Engineer: A proline on a loop marks the site on our target, a putative NAD(P)H nitroreductase from Bacillaceae.

The target sequence is MIATKSIVDVIRERTSVKTGYIDKEVSQELILSLLENAVWAPTHGVREPWRFIFVSGERKEAFIETILQCHPVNNHENVRSKFDNVPAFLVVVMNEDPRQKVWEEDFAATSCMLQNLQLLAWNQDLGMVWKTPNHIYDPKFRHALGVEGGEKIVGVLNIGYFDKEIVAKKARKRVKPAEIMSAF

The starting minibinder is MKEIIKKMFEEARKNEFRAIELAYLYKKYPDDDVKVYIERFKFNYGFDASPYEEEFREFLKLLLEEVEKQE

Modelled complex:
Amino acid sequence: MIATKSIVDVIRERTSVKTGYIDKEVSQELILSLLENAVWAPTHGVREPWRFIFVSGERKEAFIETILQCHPVNNHENVRSKFDNVPAFLVVVMNEDPRQKVWEEDFAATSCMLQNLQLLAWNQDLGMVWKTPNHIYDPKFRHALGVEGGEKIVGVLNIGYFDKEIVAKKARKRVKPAEIMSAF
Amino acid sequence: MKEIIKKMFEEARKNEFRAIELAYLYKKYPDDDVKVYIERFKFNYGFDASPYEEEFREFLKLLLEEVEKQE
Repeated sequence: MIATKSIVDVIRERTSVKTGYIDKEVSQELILSLLENAVWAPTHGVREPWRFIFVSGERKEAFIETILQCHPVNNHENVRSKFDNVPAFLVVVMNEDPRQKVWEEDFAATSCMLQNLQLLAWNQDLGMVWKTPNHIYDPKFRHALGVEGGEKIVGVLNIGYFDKEIVAKKARKRVKPAEIMSAF
Repeated sequence: MKEIIKKMFEEARKNEFRAIELAYLYKKYPDDDVKVYIERFKFNYGFDASPYEEEFREFLKLLLEEVEKQE
């Protein structure tokens, strides 16, 4: 395989893909291969505090039903419409240490791993968005997914191949680092 | 219910998502030193419960009971 994208290009070009998913399967094998590299994020004590729940194919309907349980019935059609077009999901779960410093280290490590994953996916034209909807905190959703005490759902990644015409025209701007850095 | 526990609940209602997670953390480690949970609560809400360790233990128990009813 000839890799033509630089790391700088991937970092600058990667964007959250919220719409424009196409009807193309996202395999568990692909996601595992990306994760094998993504987990090389820095992690104190090599704790690797993360675990994953992958959702695709026929398992999608059951997953959407668990989300609907967190919403009034009269809102189910609207809520469902937000997820029906998403090819796959990855639920990211983190162990939570009661000591605040350890928790902060582990959350930072998990966030670094998730950014690695999003960059690796973008490099293969696979879109992601890291979502933290209110239902990830809901006891019904946690219970349905087997998320136990001492664990946090860090987020749900919506995952899919996407139409580049829909996504490619977003304006992006960042504050210049020189404006927010000082010398000690 | 003691007035300070009512105030702890008042603080928790400002961000119930963090309160749910705190309850589940306590469920996993109920025998840990309560000072660890007091530090987490201070970080989450800016409320220093360190003078009220016994009341905070009771608050954690009651909070977990409330959260488990939602399962």

How do they meet?

Analyst: Every structure and binding outcome here comes from prediction, with nothing measured. That proline is the target's P98, touched by binder L25, Y29 and V36. From helix 3, binder R40 hydrogen-bonds to the backbone of target D97 and P98. Binder helix 2 also reaches target N134, Y137 and the stretch from G149 to K152, while the binder's C-terminal end rests on target P139. Each step mutates the best binder so far, called the template.

Engineer: What does I20L+R40Q do?

Analyst: Predicted affinity decreases sharply. In the template, I20 on helix 2 touches target P139, while R40 adds contacts with target Q100 and W103 to its backbone bonds. Glutamine is shorter and uncharged, so it may not sustain that network, but the variant has no reliable pose and either mutation could be responsible.

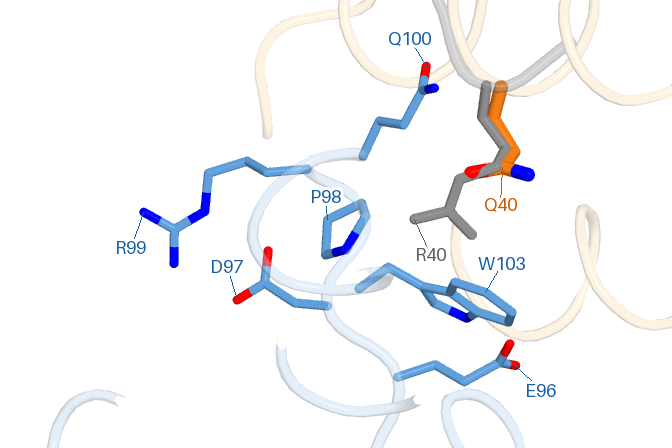
R40Q beside target D97, P98, Q100 and W103, with the old side chain gray, the new one orange and target residues blue. Here and below, any dashes link polar atoms that lie close in one sampled model; only those that persist from model to model count as bonds in the text.

Engineer: And E21I+L25F?

Analyst: It scores far below the template. Both positions are on helix 2, where E21 forms a salt bridge with target K152 and L25 lies against target E96 and P98. Isoleucine cannot make that bridge, and phenylalanine may crowd the loop.

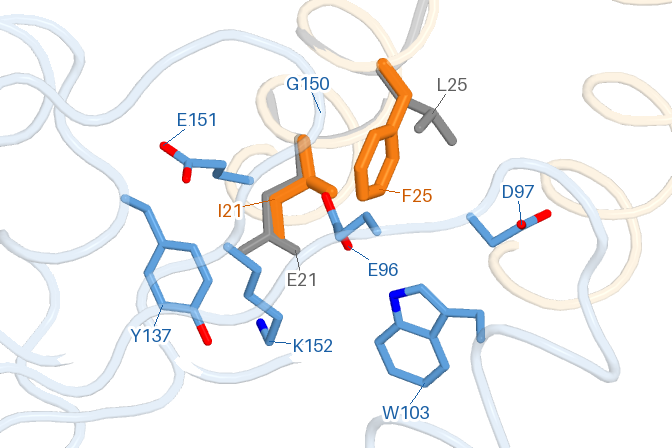
E21I+L25F overlaid on the template's pose, near target E96, Y137 and K152.

Engineer: How about F17N+L25I?

Analyst: The modelled interaction gets stronger, and this becomes the template. F17 on helix 2 simply rests against target N134 and Y137, whereas N17 hydrogen-bonds to N134 and still touches Y137. I25 keeps leucine's partners. Elsewhere, binder E21, V36 and Y37 gain packing against target E96, R99 and P98 respectively. I20 leaves target P139, and E21 loses its packing on target Y137 and K152 but keeps the salt bridge. The new hydrogen bond plausibly helps, though so might the repacking.

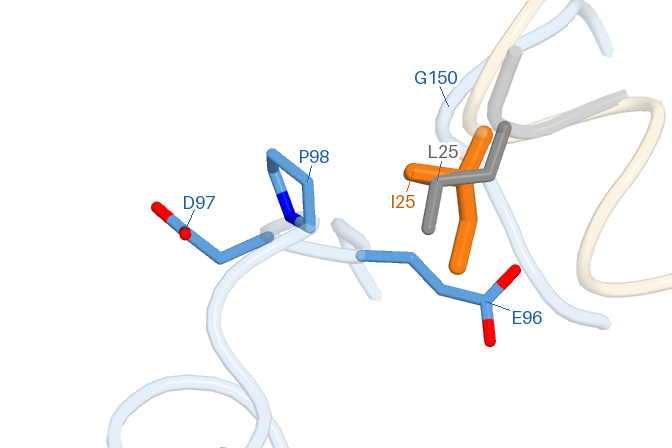
L25I beside target E96, D97, P98 and G150.

Engineer: What happens with R40A+F43L?

Analyst: The modelled interaction gets much weaker. In this template, R40 bonds to the target's D97 backbone and Q100 and leans on W103, while F43, also on helix 3, touches Q100. Alanine has no side chain able to replace those bonds, a likely cost, though leucine's share is unknown.

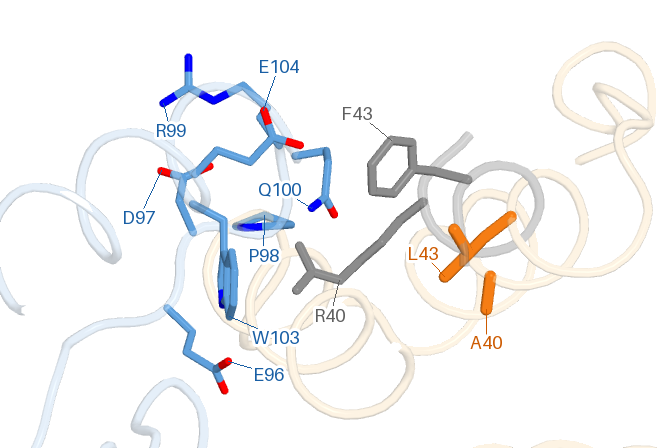
R40A+F43L overlaid on the template's pose, near target D97, Q100 and W103.

Engineer: Where does N17W+I25Y land?

Analyst: It scores far below the template, with no dependable placement on the target. Large rings replace the asparagine bonded to target N134 and the isoleucine against target E96 and P98, so crowding is a reasonable guess.

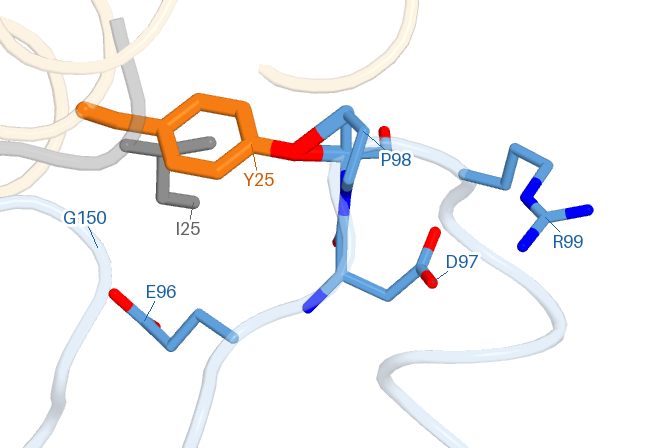
I25Y beside target E96, P98 and G150.

Engineer: What about N17E+V36A?

Analyst: There is a large decrease in predicted affinity. Unlike asparagine, glutamate offers target N134 no side-chain hydrogen-bond donor. Alanine trims the helix 3 side chain that covers target P98 and R99. Either loss could matter.

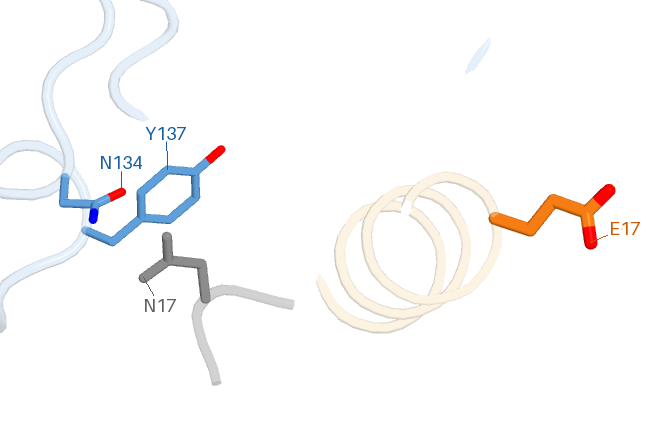
N17E overlaid on the template's pose, near target N134 and Y137.

Engineer: And Y24H+I25D?

Analyst: This pair makes the modelled interaction far weaker. Y24 on helix 2 lies against target R142 and G149, and its backbone bonds to that of target G150. Histidine offers less packing surface, while aspartate at 25 puts a negative charge near target E96, which may repel it.

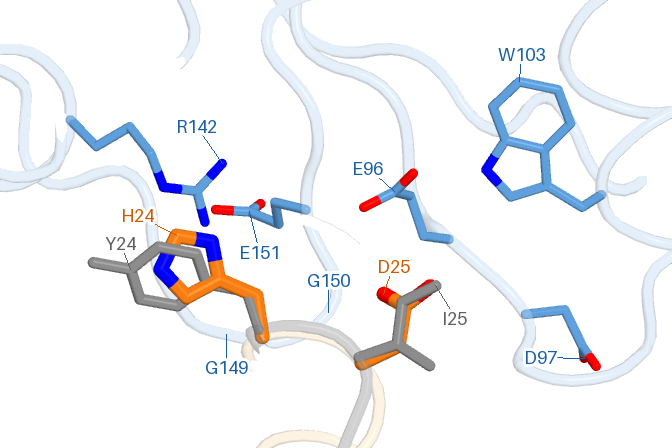
Y24H+I25D overlaid on the template's pose, near target E96, R142, G149 and G150.

Engineer: How does N17L+R40M fare?

Analyst: Predicted affinity decreases steeply. The replacements roughly preserve size but remove the polar groups that bond to target N134, D97 and Q100. That suggests filling the space is not enough at one or both positions.

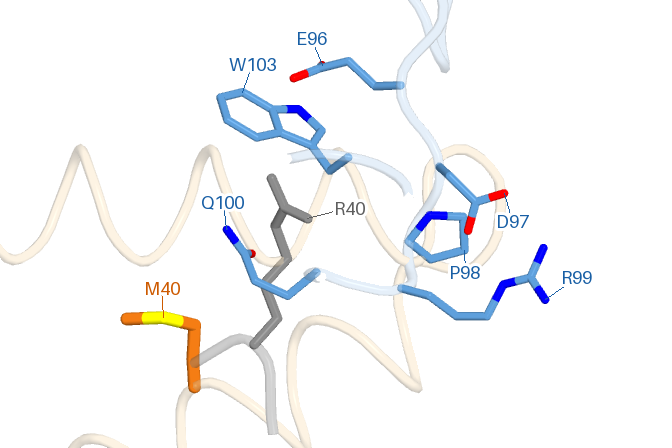
R40M overlaid on the template's pose, near target D97, Q100 and W103.

Engineer: What of I25N+R40M?

Analyst: It scores far below the template too. Methionine again lacks arginine's hydrogen-bond donors, and asparagine puts a polar group where I25 meets the nonpolar ring of target P98. Suspicion falls on R40M, but no step tests it alone.

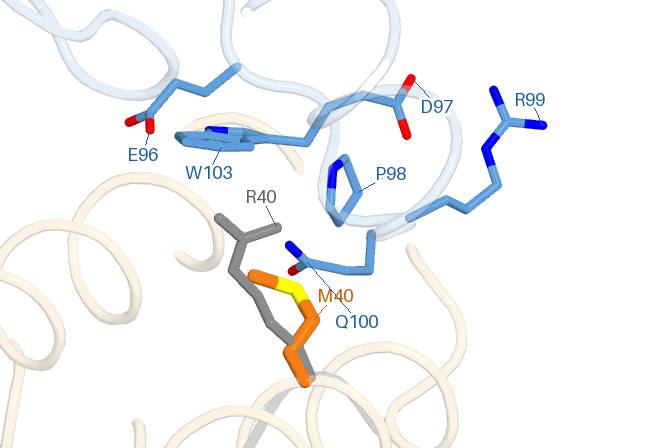
R40M placed on the template's pose, with target E96 through Q100 and W103.

Engineer: What comes of Y24F+Y29Q?

Analyst: The modelled interaction becomes much weaker. Position 24 loses only a hydroxyl from the ring beside target R142 and G149, while loop position 29 loses the whole ring that meets target P98. Aromatic rings pack well against proline, so the latter may be costly, but without a trustworthy pose the hydroxyl cannot be dismissed.

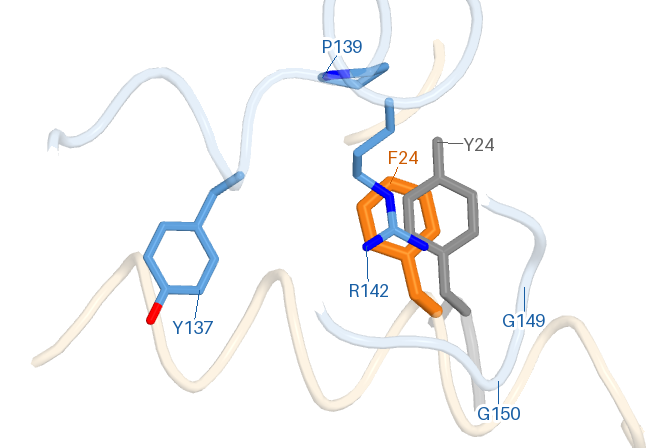
Y24F beside target Y137, R142, G149 and G150.

Engineer: And R40K+Q70K?

Analyst: Predicted affinity is essentially unchanged, and the template stays. K40 keeps a hydrogen bond to target Q100 but lacks arginine's contacts with D97 and W103. K70 on helix 4 touches target P139, as glutamine does. A long, positive donor at 40 may therefore matter more than arginine's exact contacts, unless K70 is offsetting a loss.

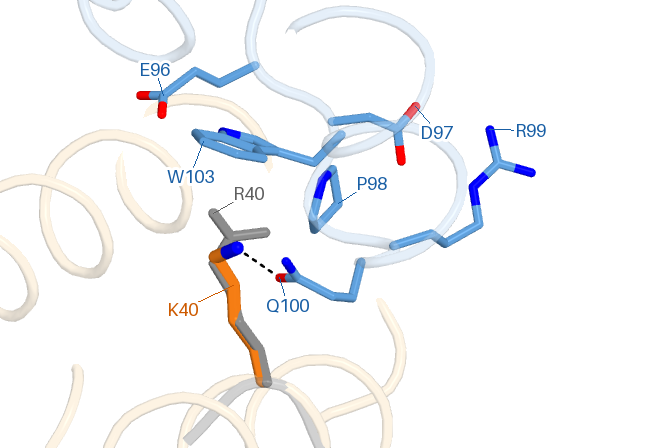
R40K beside target D97, P98, Q100 and W103.

Engineer: What does R40I+F43Y give?

Analyst: A much weaker modelled interaction. Isoleucine is short, branched and unable to make R40's bonds to the target. Tyrosine adds a hydroxyl to the ring beside target Q100, an effect that cannot be separated here.

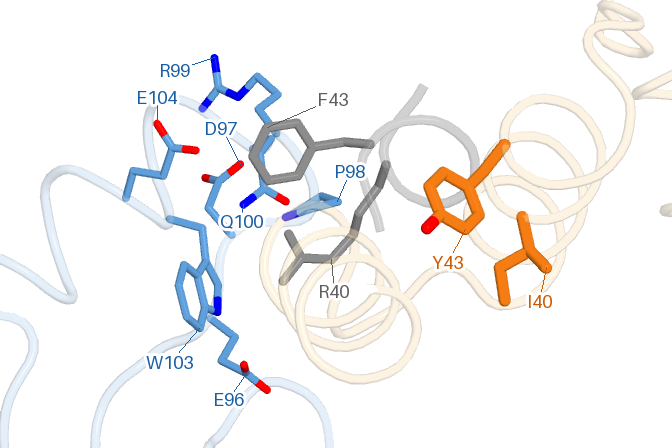
R40I+F43Y overlaid on the template's pose, near target D97, Q100, W103 and E104.

Engineer: How about Y29V+R40I?

Analyst: That scores far below the template. It removes both the ring against target P98 and the charged group bonded to target D97 and Q100, probably loosening two holds on the same stretch.

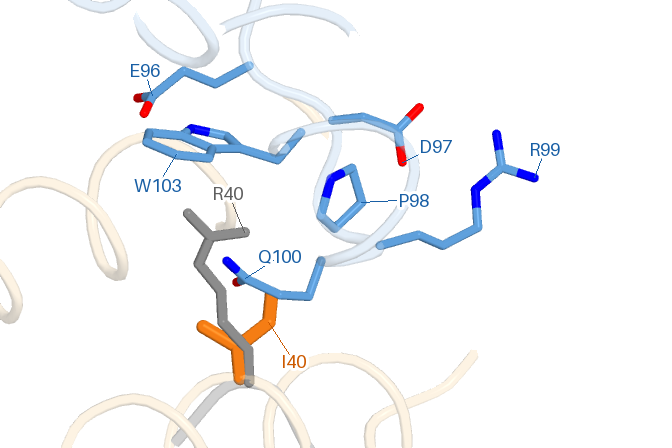
R40I overlaid on the template's pose, near target D97, P98 and Q100.

Engineer: And Y29F+F43N?

Analyst: Predicted affinity increases, and both mutations enter the template. F29 still lies against target P98, suggesting that the ring suffices without its hydroxyl. N43 forms a hydrogen bond with target Q100, where phenylalanine only packs. R40 meanwhile gives up Q100 and regains its bond to the target's P98 backbone. This division of labour may explain the gain, although neither mutation is isolated.

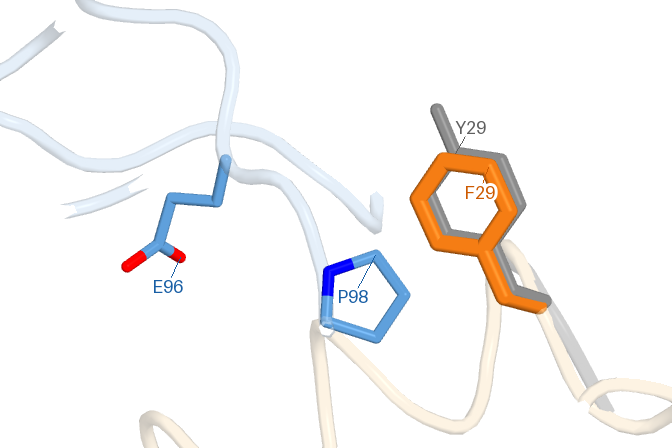
Y29F beside target E96 and P98.

Engineer: What happens with N17E+E21D?

Analyst: The modelled interaction gets far weaker. The amide bonded to target N134 again gives way to an acid. Aspartate preserves the charge at 21 but may be too short to bridge to target K152. Since N17E also appears in an earlier large drop, E21D cannot take the blame with certainty.

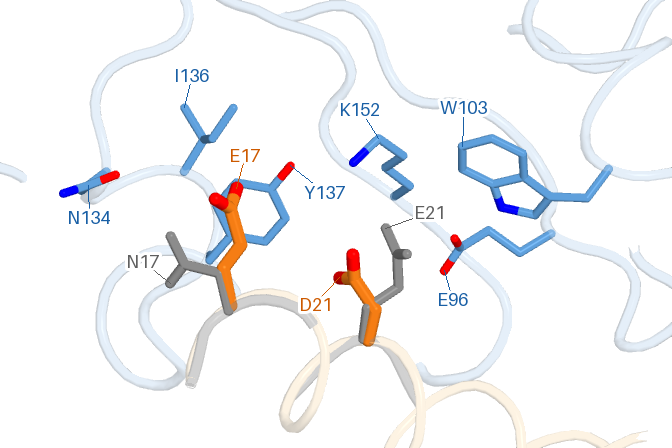
N17E+E21D overlaid on the template's pose, near target N134, Y137 and K152.

Engineer: Where does E21I+K27H land?

Analyst: Predicted affinity decreases greatly. Isoleucine removes an awkward like charge near target E96, but also the salt bridge to target K152. Both steps containing E21I fare badly, suggesting the bridge is worth the repulsion. Replacing K27, which touches target G149 from helix 2, could contribute as well.

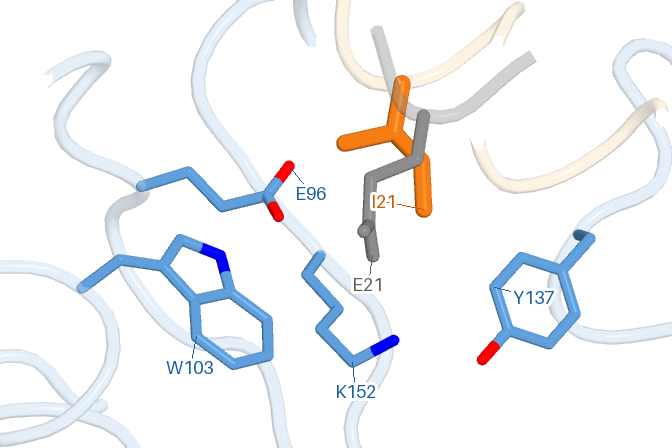
E21I overlaid on the template's pose, near target E96, Y137 and K152.

Engineer: What about E16P+I25L?

Analyst: It scores below the template. Neither residue at 16 has a lasting target contact, and L25 keeps target E96 and P98 while adding D97. Binder E21 shifts its packing from target E96 to Y137, and K27 loses target G149. These contacts give no clear explanation. Proline may distort helix 2, though the return to leucine could also cost something.

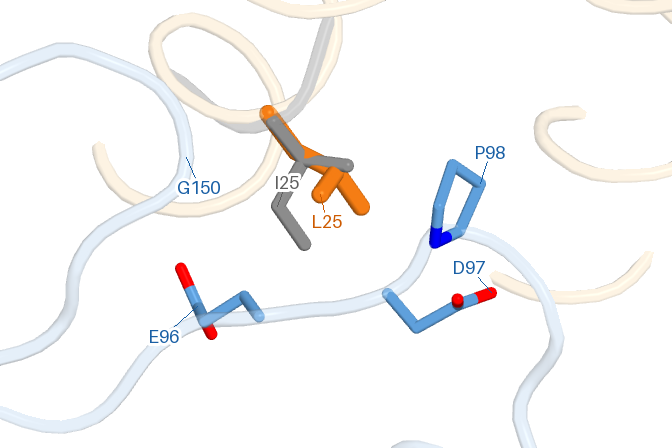
I25L beside target E96, D97, P98 and G150.

Engineer: And D32T+Q70L?

Analyst: It scores above the template and replaces it. In the binder's loop, D32 only grazes target P98, whereas T32 settles against it. L70 keeps glutamine's contact with target P139. Each mutation puts a less polar side chain against a proline ring, so either could supply the gain.

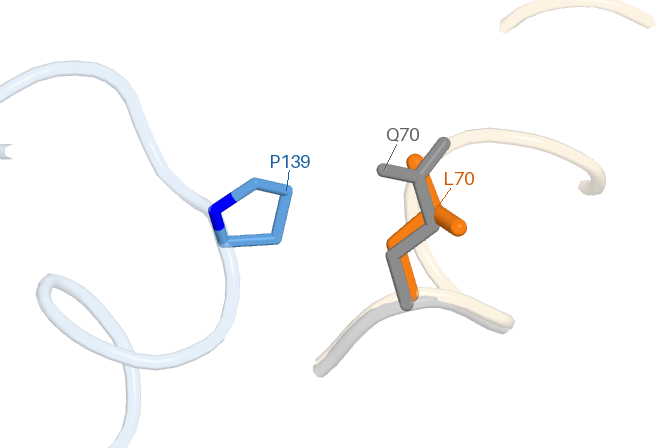
Q70L beside target P139.

Engineer: Which design is best overall?

Analyst: The one carrying F17N+L25I+Y29F+D32T+F43N+Q70L. It scores far above the start, and its interface is predicted with confidence.

Its sequence is MKEIIKKMFEEARKNENRAIELAYIYKKFPDTDVKVYIERFKNNYGFDASPYEEEFREFLKLLLEEVEKLE

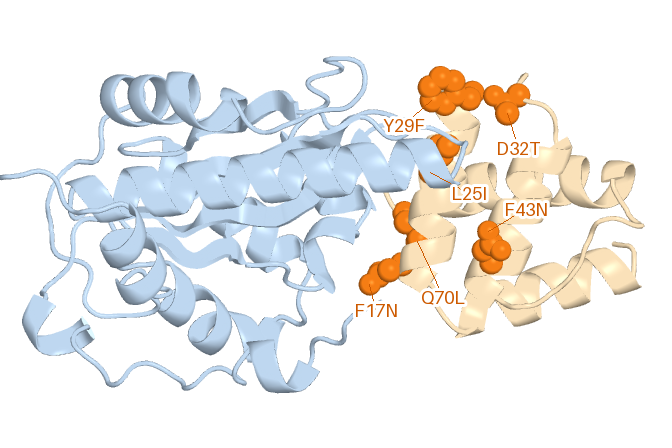
The whole final complex, with the target pale blue, the binder pale orange and side chains that differ from the start as orange spheres.

Engineer: What does this target want from a binder?

Analyst: The predictions favor largely nonpolar packing around target P98, supplied by binder I25, F29, T32, V36 and Y37, with leucine at 70 against target P139. Around that packing they favor matched polar groups: a long, positive side chain at binder position 40, asparagines at 17 and 43 for target N134 and Q100, and glutamate at 21 for target K152. Binder Y24, K27 and K28 cover the target's loop at G149 and G150.

Because the mutations come in pairs, each preference remains an inference. With that caution, the predictions favor keeping tyrosine at 24 and an aromatic ring at 29. They argue against an uncharged residue at 40, an aromatic or polar one at 25, an acid at 17, a shorter or nonpolar side chain at 21, and proline within helix 2.